Design review: a minibinder against a Campylobacterales thioesterase domain-containing protein

The target was a thioesterase domain-containing protein from Campylobacterales, possibly represented here by a single domain.

Target sequence: MTTQEIHFLKHIKAELIDYSEGFAVLAFDIEDLHKQHLGMVHGGAIATLADNAGWYAVRSLLSSEQSSVTIELKVNFLKPVAGEMLRAEARVVNRTKRTAFTVIELFCKDLLVAYATATFAINEERKLTQSVHSE

Starting minibinder sequence: SGEELERLMRRLRRAVEGARTPAERREALFEIRRGVNRFARSYGVEFLEILQKFGEIRRIAKTDLRAALRVADAFLREVLRRNQ

Modelled complex:
């Protein structure tokens, strides 16, 4: 499955649940690999899920000749994260030719536990190949 | 299996019927999507086909979460039928 080929999502066992038209939902079942010393989900795991959810929300708006990379991620950790599952719901709020700005809400069940924003730079990775074929 | 599908639908119906607030309805819709994804993928359904069905489910769920669940049920019954 092409959406499962992102190597880092496999390492955190994250699932791409849905994505379409500037929107994405990612989730993982909370396991020991996500947890810090005290048994709560590590801030790094939360941030990784948020970043990837934002990335897929942006990906849903890009052509096959475009790519993106995160240039800014800010996460507000609102509540300790425990329980069975963490989900991230991301949406693109604004897009220019070169950037996309996203909001990412993270939930345990119906409880908002983290809130993030992220900015992505949009690149035309295939343009080098195409410029070889143009004058 | 049919037994797995009935267990899933019972769980999802409970979530839908218990959802009173907007946040609870968002959680119930997430559970519908997760259940559909896991069940359909276990039968080899391509993710693109699942995403197309999710477009319909999301649209219906804006006004009628029970109807969205019925669409999910019908989809998974068809998945089961075509793989048996």
């Amino acid at each position: 499955m092409t959406t499962q080929e992102i190597h880092f999502l496999k390492h955190i066992k994250a699932e791409l649940i849905d994505y379409s038209e500037g929107f994405a939902v990612l989730a993982f079942d909370i396991e020991d690999l996500h947890k810090q010393h005290l048994g709560m989900v590590h801030g790094g795991a939360i941030a990784t899920l948020a970043d990837n959810a934002g990335w897929y929300a942006v990906r849903s708006l890009l052509s096959s000749e475009q790519s993106s990379v995160t240039i800014e991620l800010k996460v507000n950790f609102l509540k300790p994260v425990a329980g069975e599952m963490l989900r991230a719901e991301a949406r693109v709020v604004n897009r220019t030719k070169r950037t996309a700005f996203t909001v990412i809400e993270l939930f345990c069940k119906d409880l908002l536990v983290a809130y993030a924003t992220a900015t992505f730079a949009i690149n035309e990775e295939r343009k080098l190949t195409q410029s070889v074929h143009s004058e | 299996s049919g037994e797995e599908l009935e267990r899933l639908m019972r769980r999802l119906r409970r979530a839908v019927e218990g959802a009173r607030t907007p946040a609870e309805r968002r959680e119930a819709l997430f559970e519908i999507r997760r259940g559909v994804n896991r069940f359909a993928r276990s039968y080899g359904v391509e993710f693109l086909e699942i995403l197309q069905k999710f477009g319909e489910i999301r649209r219906i769920a804006k006004t009628d979460l029970r109807a969205a669940l019925r669409v999910a049920d019908a989809f998974l019954r068809e998945v089961l039928r075509r793989n048996q």

All structures and effects on binding described here were computed, and none was measured.

Step 1. Introducing R33Q, R34Y and L51M into the starting design, the first template, brought a decline in predicted binding. On the binder's second helix, Arg33 and Arg34 had formed salt bridges with the target's Asp18 and Asp29, respectively, and Gln33 and Tyr34 offered hydrogen bonds in their place. On the third helix, Met51 lay against the target's Asp18 and Tyr19 as leucine had. Giving up positive charge opposite acidic strand residues was a plausible cost, although the edits were not separated. The template was kept.

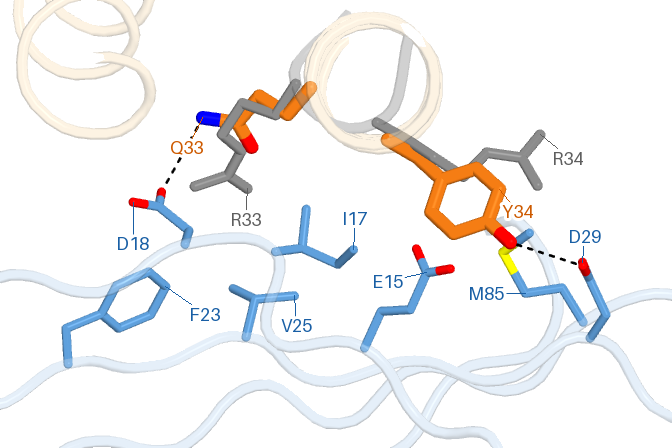
R34Y and R33Q near the target's Ile17, Asp18, Asp29 and Met85, with old side chains in gray, new ones in orange and target residues in blue. In every panel, a dashed line is a polar contact in that particular model; some don't hold up in repeat predictions, and the text doesn't count them.

Step 2. For A23L, E27V and F47L, the predicted effect was strongly unfavorable. The variant could not be placed reliably on the target, so only the old contacts offered clues. In the template's second helix, Ala23 had grazed the target's loop residue Asp110, and Glu27 had paired with the target's Arg87. On the third helix, Phe47 had rested against the target's Met1, Thr3, Leu16 and Tyr19. Added bulk, a lost charge pair or a missing aromatic ring could each have contributed, and all were discarded.

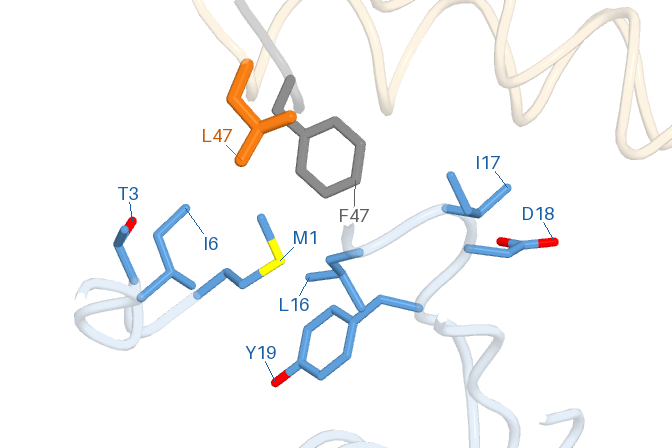
F47L beside the target's Met1, Thr3, Leu16 and Tyr19.

Step 3. Introduced on its own, L51V was a setback for modelled binding. The binder's Leu51 had spanned the target's Asp18 and Tyr19, whereas valine touched only Tyr19. Valine is shorter and branches next to the backbone, which suggested that this position needed enough reach to cover the strand. Leucine stayed in the template.

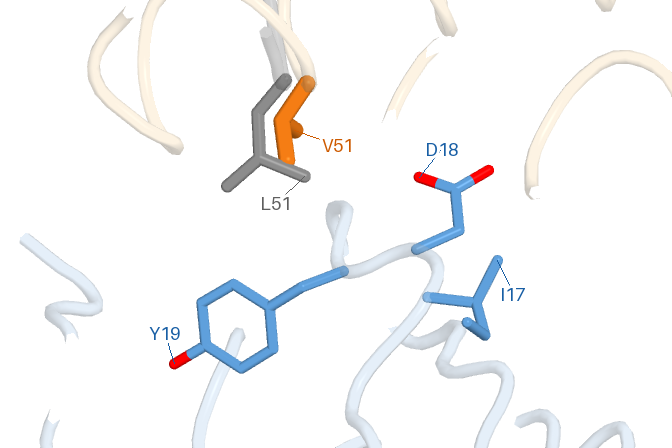
L51V opposite the target's Ile17, Asp18 and Tyr19.

Step 4. Grafting A23L, R33F and F54M onto the template greatly loosened its predicted grip, and no dependable arrangement of the complex emerged. The binder's Arg33 and Phe54 had both leaned on the target's Asp18, with the arginine also supplying a salt bridge. A phenylalanine at 33 could not answer that carboxylate's charge. A23L had also been present in step 2, however, so crowding near the target's Asp110 was another candidate. None of these edits was retained.

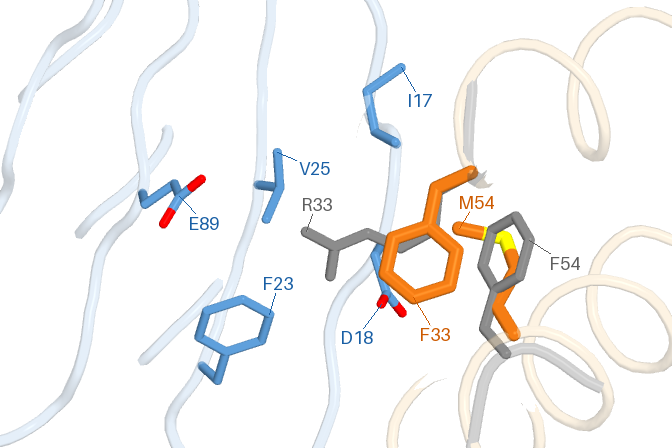
R33F and F54M near the target's Ile17, Asp18, Phe23 and Val25, with the variant laid onto the earlier design's pose.

Step 5. Here R33F, R34K and F47W were examined, and computed binding was sharply diminished, with the binder's position left uncertain. Phe33 again removed the charge facing the target's Asp18. Lys34 kept its positive charge, while Trp47 brought a larger ring system to the site on the target's Leu16 and Tyr19. The recurrence of R33F cast suspicion on it, but an oversized residue at 47 could also have been responsible. The template was unchanged.

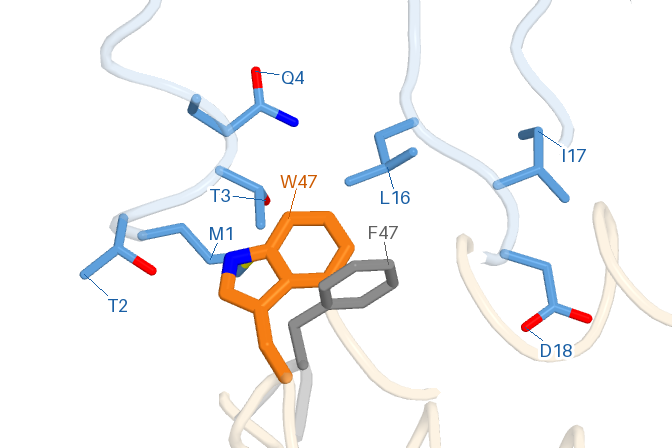
F47W near the target's Met1, Thr3 and Leu16, with the variant laid onto the earlier design's pose.

Step 6. Introducing E27N gave an improvement in predicted binding. The binder's Glu27 had formed a salt bridge with the target's Arg87 and lain against Lys109. Asparagine kept the Lys109 contact and met Arg87 through a hydrogen bond, while the binder's Ala23 came to rest against the target's Asp110. The shorter, neutral side chain may have let the helix settle closer to this loop, or eased repulsion from Asp110. Either way, the salt bridge had been dispensable, and E27N entered the template.

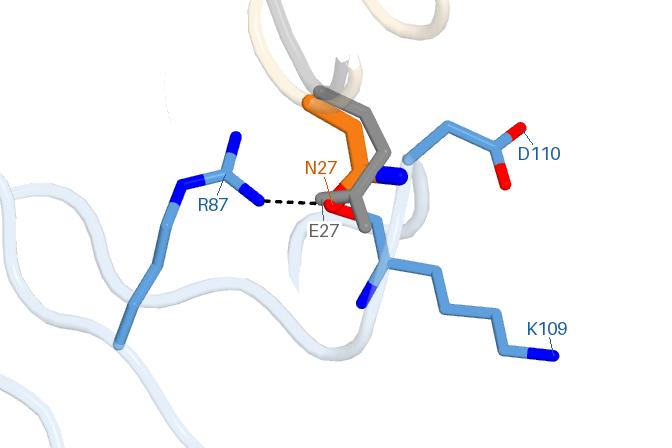
E27N beside the target's Arg87, Lys109 and Asp110.

Step 7. The effect of F30L on modelled binding was strongly unfavorable, and the complex lost any trustworthy geometry. The binder's Phe30, in the middle of the second helix, had covered the target's Val25, Ala27, Met85 and Arg87, a largely nonpolar patch spread over adjacent strands. Leucine is also hydrophobic, but it probably lacked the broad, flat face needed to fill that patch. Phenylalanine was retained.

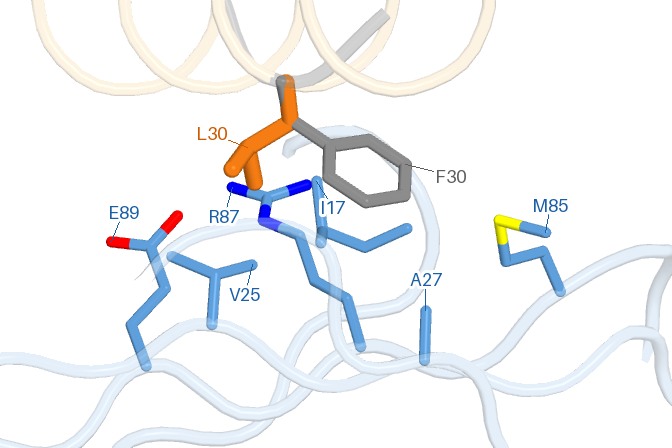
F30L over the target's Val25, Ala27, Met85 and Arg87, with the variant laid onto the earlier design's pose.

Step 8. Introduced at the same binder position, F30Y was a severe setback for predicted binding, again without a reliable placement. Tyrosine preserved the ring and added only a hydroxyl. That group may have found neither room nor a hydrogen-bonding partner among the target's Val25, Ala27 and Met85. Together with step 7, this suggested a site selective for both shape and nonpolar character, and Phe30 stayed.

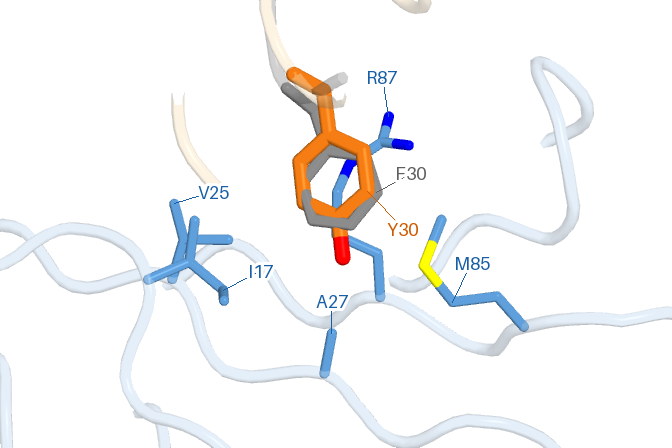
F30Y among the target's Ile17, Val25, Ala27, Met85 and Arg87.

Step 9. Grafting A23H, N27E and F54Y onto the template markedly weakened its computed hold and left the binding mode unresolved. N27E undid the gain of step 6, but glutamate had supported a defined complex in the starting design, so the reversion alone seemed insufficient. His23 added bulk where alanine had sat against the target's Asp110, and Tyr54 added a hydroxyl to the ring beside the target's Asp18. Either could have disturbed the fit, and the set was dropped.

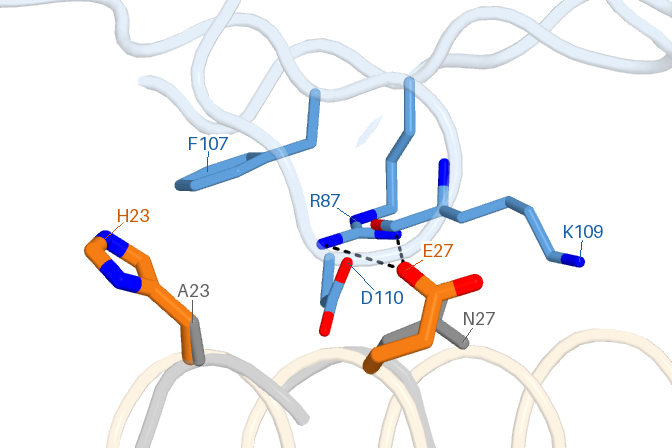
N27E and A23H near the target's Arg87, Phe107, Lys109 and Asp110.

Step 10. Here R26E, N27A and F54L were examined; predicted binding fell steeply, and no credible complex was obtained. The binder's Arg26, on the second helix, had bridged the target's Glu89 and Glu105 while lying against Phe107. A glutamate there would have faced like charges, making the reversal the likeliest culprit. Ala27 also gave up the hydrogen bond to the target's Arg87, and Leu54 changed the surface meeting Asp18, so the cause was not isolated. The template stood.

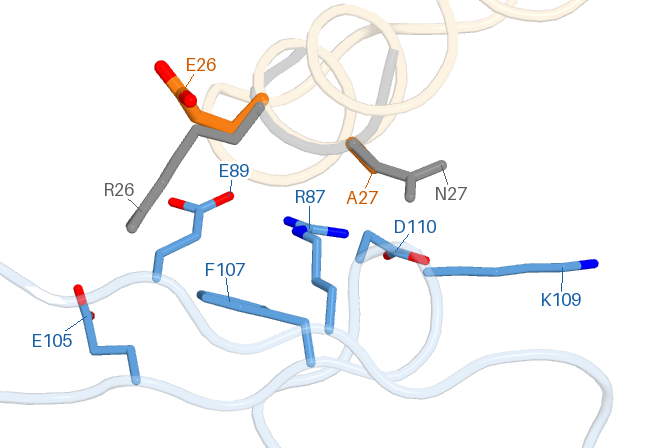
R26E and N27A near the target's Arg87, Glu89, Glu105 and Phe107, with the variant laid onto the earlier design's pose.

Step 11. Introducing A23V, F47L and L51S produced a large decline in modelled binding. Val23 added a contact with the target's Phe107, but the binder's third helix lost much of its footing. Leu47 kept the target's Leu16 and let go of Tyr19, while Ser51 only brushed the strand that Leu51 had covered. New salt bridges from the binder's Arg58 and Arg59 to the target's Glu21 did not rescue the variant. Reduced coverage of Tyr19 was a reasonable explanation, consistent with the need for reach inferred in step 3. The edits were set aside.

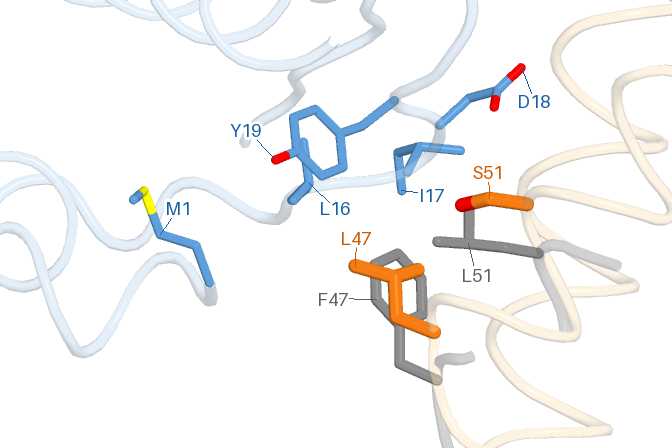
F47L and L51S opposite the target's Leu16, Asp18 and Tyr19.

Step 12. For F47V alone, the predicted effect was heavily unfavorable. The binder's Phe47 had lain across the target's Leu16 and Tyr19, whereas valine made no persistent contact with the target. The binder's Phe54 picked up the target's Ile17, without making up the difference. This single edit showed the importance of position 47, probably because a phenyl ring could span a gap that a small side chain could not. Phe47 remained.

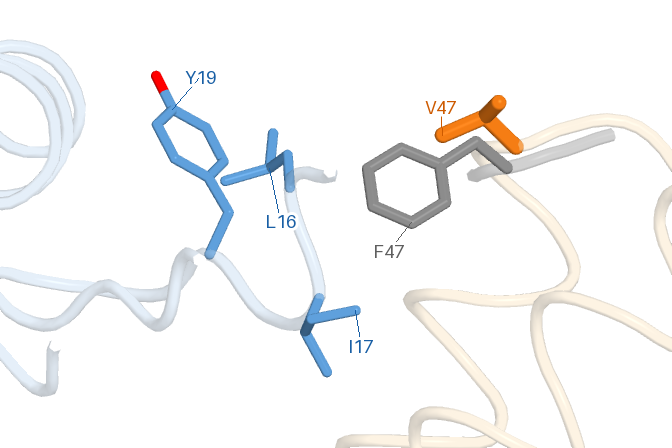
F47V facing the target's Leu16, Ile17 and Tyr19.

Step 13. Introduced into the binder, R33K was an improvement for computed binding. Lysine kept both the close contact and the salt bridge that arginine had made with the target's Asp18. Elsewhere, the binder's Arg58 gained a hydrogen bond to the target's Ser20, and its Arg34 lost touch with the target's Ile17. These contacts did not clearly explain the gain, though the slimmer cation may have fitted more easily around Asp18. R33K was carried forward.

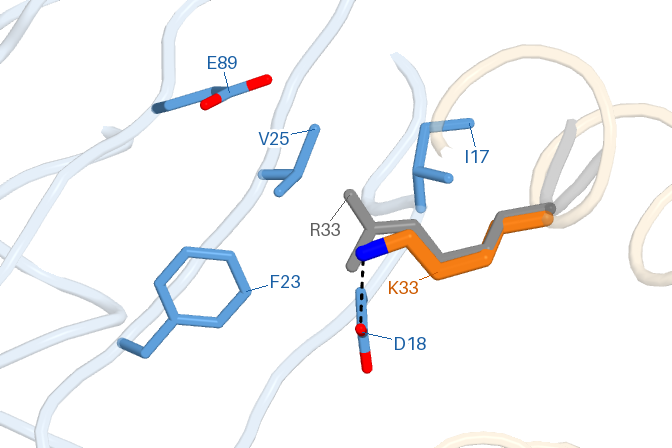
R33K near the target's Ile17, Asp18, Phe23 and Val25.

Step 14. Grafting R34K, N37H and L51Q onto the template improved its predicted grip. Lys34 stayed against the target's Met85, and His37, further along the second helix, settled on the target's Ile17 where asparagine had only skimmed the surface. Gln51 preserved leucine's coverage of the target's Asp18 and Tyr19 and added hydrogen bonds to the backbone of Ile17 and Tyr19. An amide on a long side chain suits a strand with exposed backbone groups, so this was an attractive explanation, although no edit could be credited individually. The whole set joined the template.

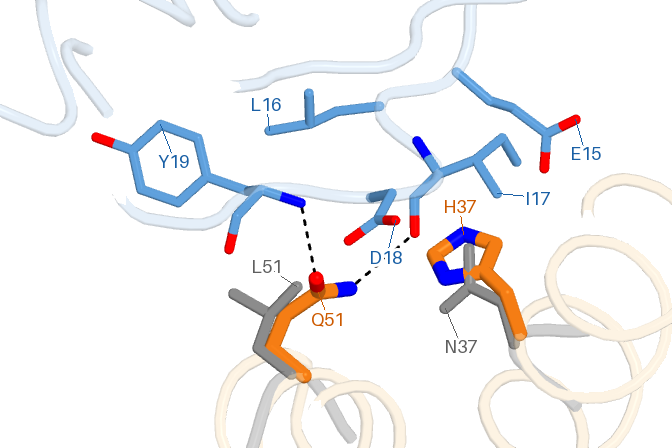
L51Q and N37H along the target's Leu16, Ile17, Asp18 and Tyr19.

Step 15. Here R41K was examined, and modelled binding was essentially unaffected. Neither arginine nor lysine at this position on the binder's second helix held a lasting contact with the target. The binder's Lys34 gained a contact with the target's Ile17, to no evident benefit. The same substitution had helped at position 33, but here it had no partner to act on, and Arg41 was kept.

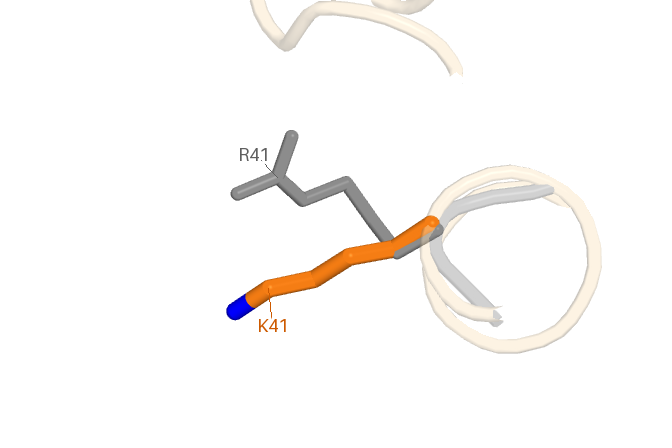
R41K, with no target residue close enough to be drawn.

Step 16. Introducing E24K, F54I and R58K led to an improvement in predicted binding. The binder's Glu24, early in the second helix, had sat against the like-charged Asp110 of the target, and lysine turned that pairing into a salt bridge. On the third helix, Ile54 still touched the target's Asp18, so an aromatic ring was not required there. Lys58 kept the salt bridge to Asp18, lay against that residue and hydrogen-bonded to the target's Ser20. Relief of the repulsion at 24 was the most evident chemical reason, but it was not tested separately. All were adopted.

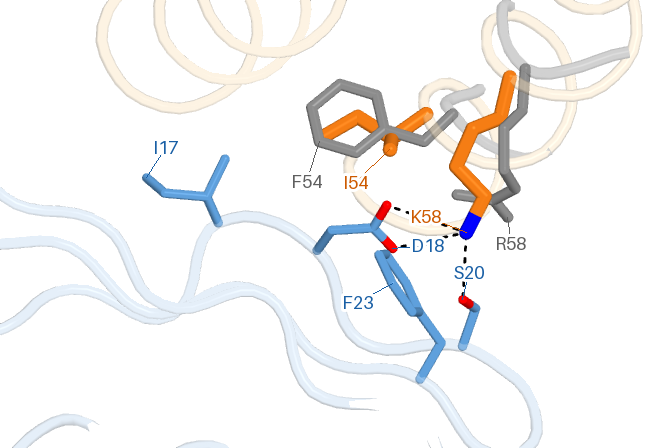
R58K and F54I near the target's Ile17, Asp18, Ser20 and Phe23.

Step 17. The effect of F30L on this later template was strongly unfavorable for computed binding, and the binder could not be positioned with any certainty. Its Phe30 had been covering the target's Ile17 as well as Val25, Ala27, Met85 and Arg87. The contacts gained since step 7 evidently could not substitute for the ring, and the edit was rejected again.

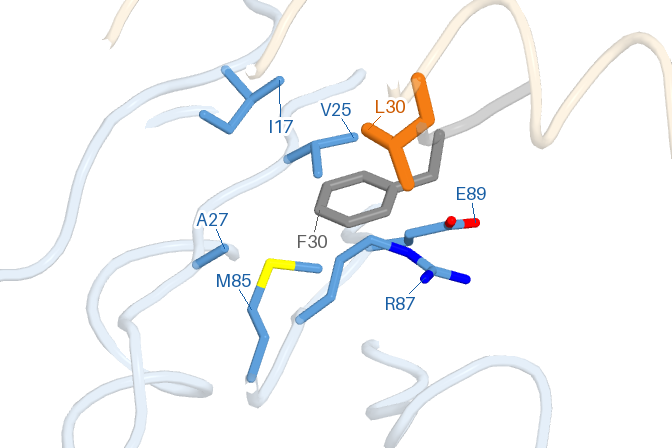
F30L over the target's Ile17, Val25, Ala27, Met85 and Arg87, with the variant laid onto the earlier design's pose.

Step 18. Introduced into the template, F30T was a major setback for predicted binding. Threonine touched and hydrogen-bonded to the target's Arg87 but left Ile17, Val25, Ala27 and Met85. The binder also lost the salt bridge from Lys24 to the target's Asp110, along with the contacts of His37 with Ile17 and Gln51 with Asp18. These distant losses suggested that Phe30 seated the whole interface, and it was kept.

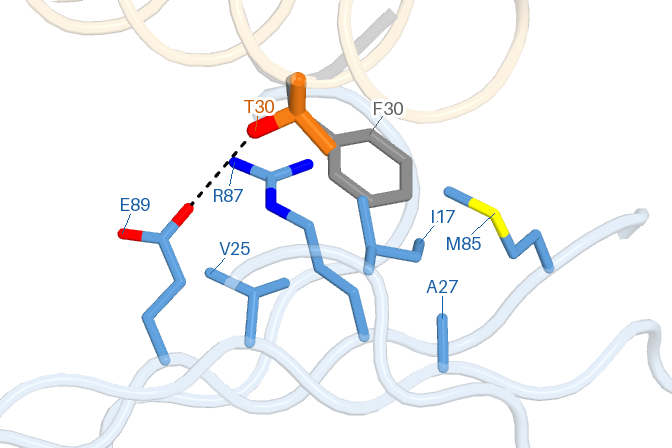
F30T near the target's Ile17, Val25, Ala27, Met85 and Arg87.

The best design overall was the template from step 16, carrying E24K, E27N, R33K, R34K, N37H, L51Q, F54I and R58K. It was predicted to bind far better than the starting design, with a confidently modelled interface.

Final sequence: SGEELERLMRRLRRAVEGARTPAKRRNALFEIKKGVHRFARSYGVEFLEIQQKIGEIKRIAKTDLRAALRVADAFLREVLRRNQ

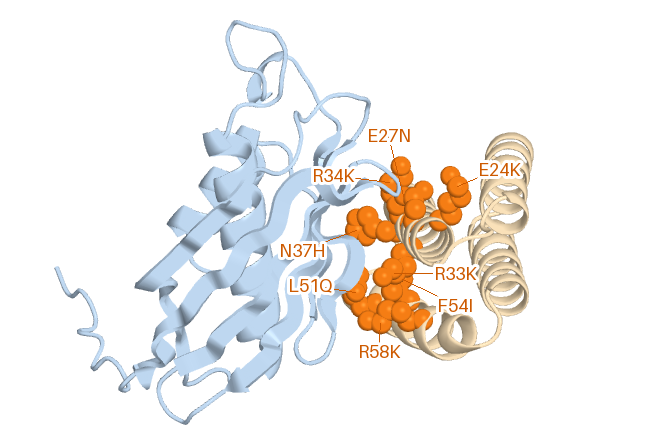
The final complex, with the target in pale blue, the binder in pale orange and side chains that differ from the start as orange spheres.

The predictions favored a binder anchored by phenylalanines: Phe30 on the target's patch of Ile17, Val25, Ala27, Met85 and Arg87, and Phe47 on its Leu16 and Tyr19. Leucine, tyrosine and threonine at 30, and valine at 47, were each very costly. Position 51 appeared to need a side chain long enough to cover the target's Asp18 and Tyr19, with glutamine also engaging the backbone. The binder's Lys34 and His37 against the target's Ile17, and Ile54 against Asp18, completed the packing, though their individual contributions were unresolved.

Around these anchors, the favored design met the target's acidic residues with positive charge: Lys24 at Asp110, Arg26 at Glu89 and Glu105, Lys33 and Lys58 at Asp18, and Arg38 at Glu15 and Asp29. Opposite the target's Arg87, a neutral asparagine at binder position 27 did better than glutamate. The predictions argued most clearly against replacing Phe30 or shrinking the binder's residues at 47 and 51. More tentatively, since the evidence came only from combined edits, they disfavored enlarging Ala23 and removing the positive charge at 26 or 33.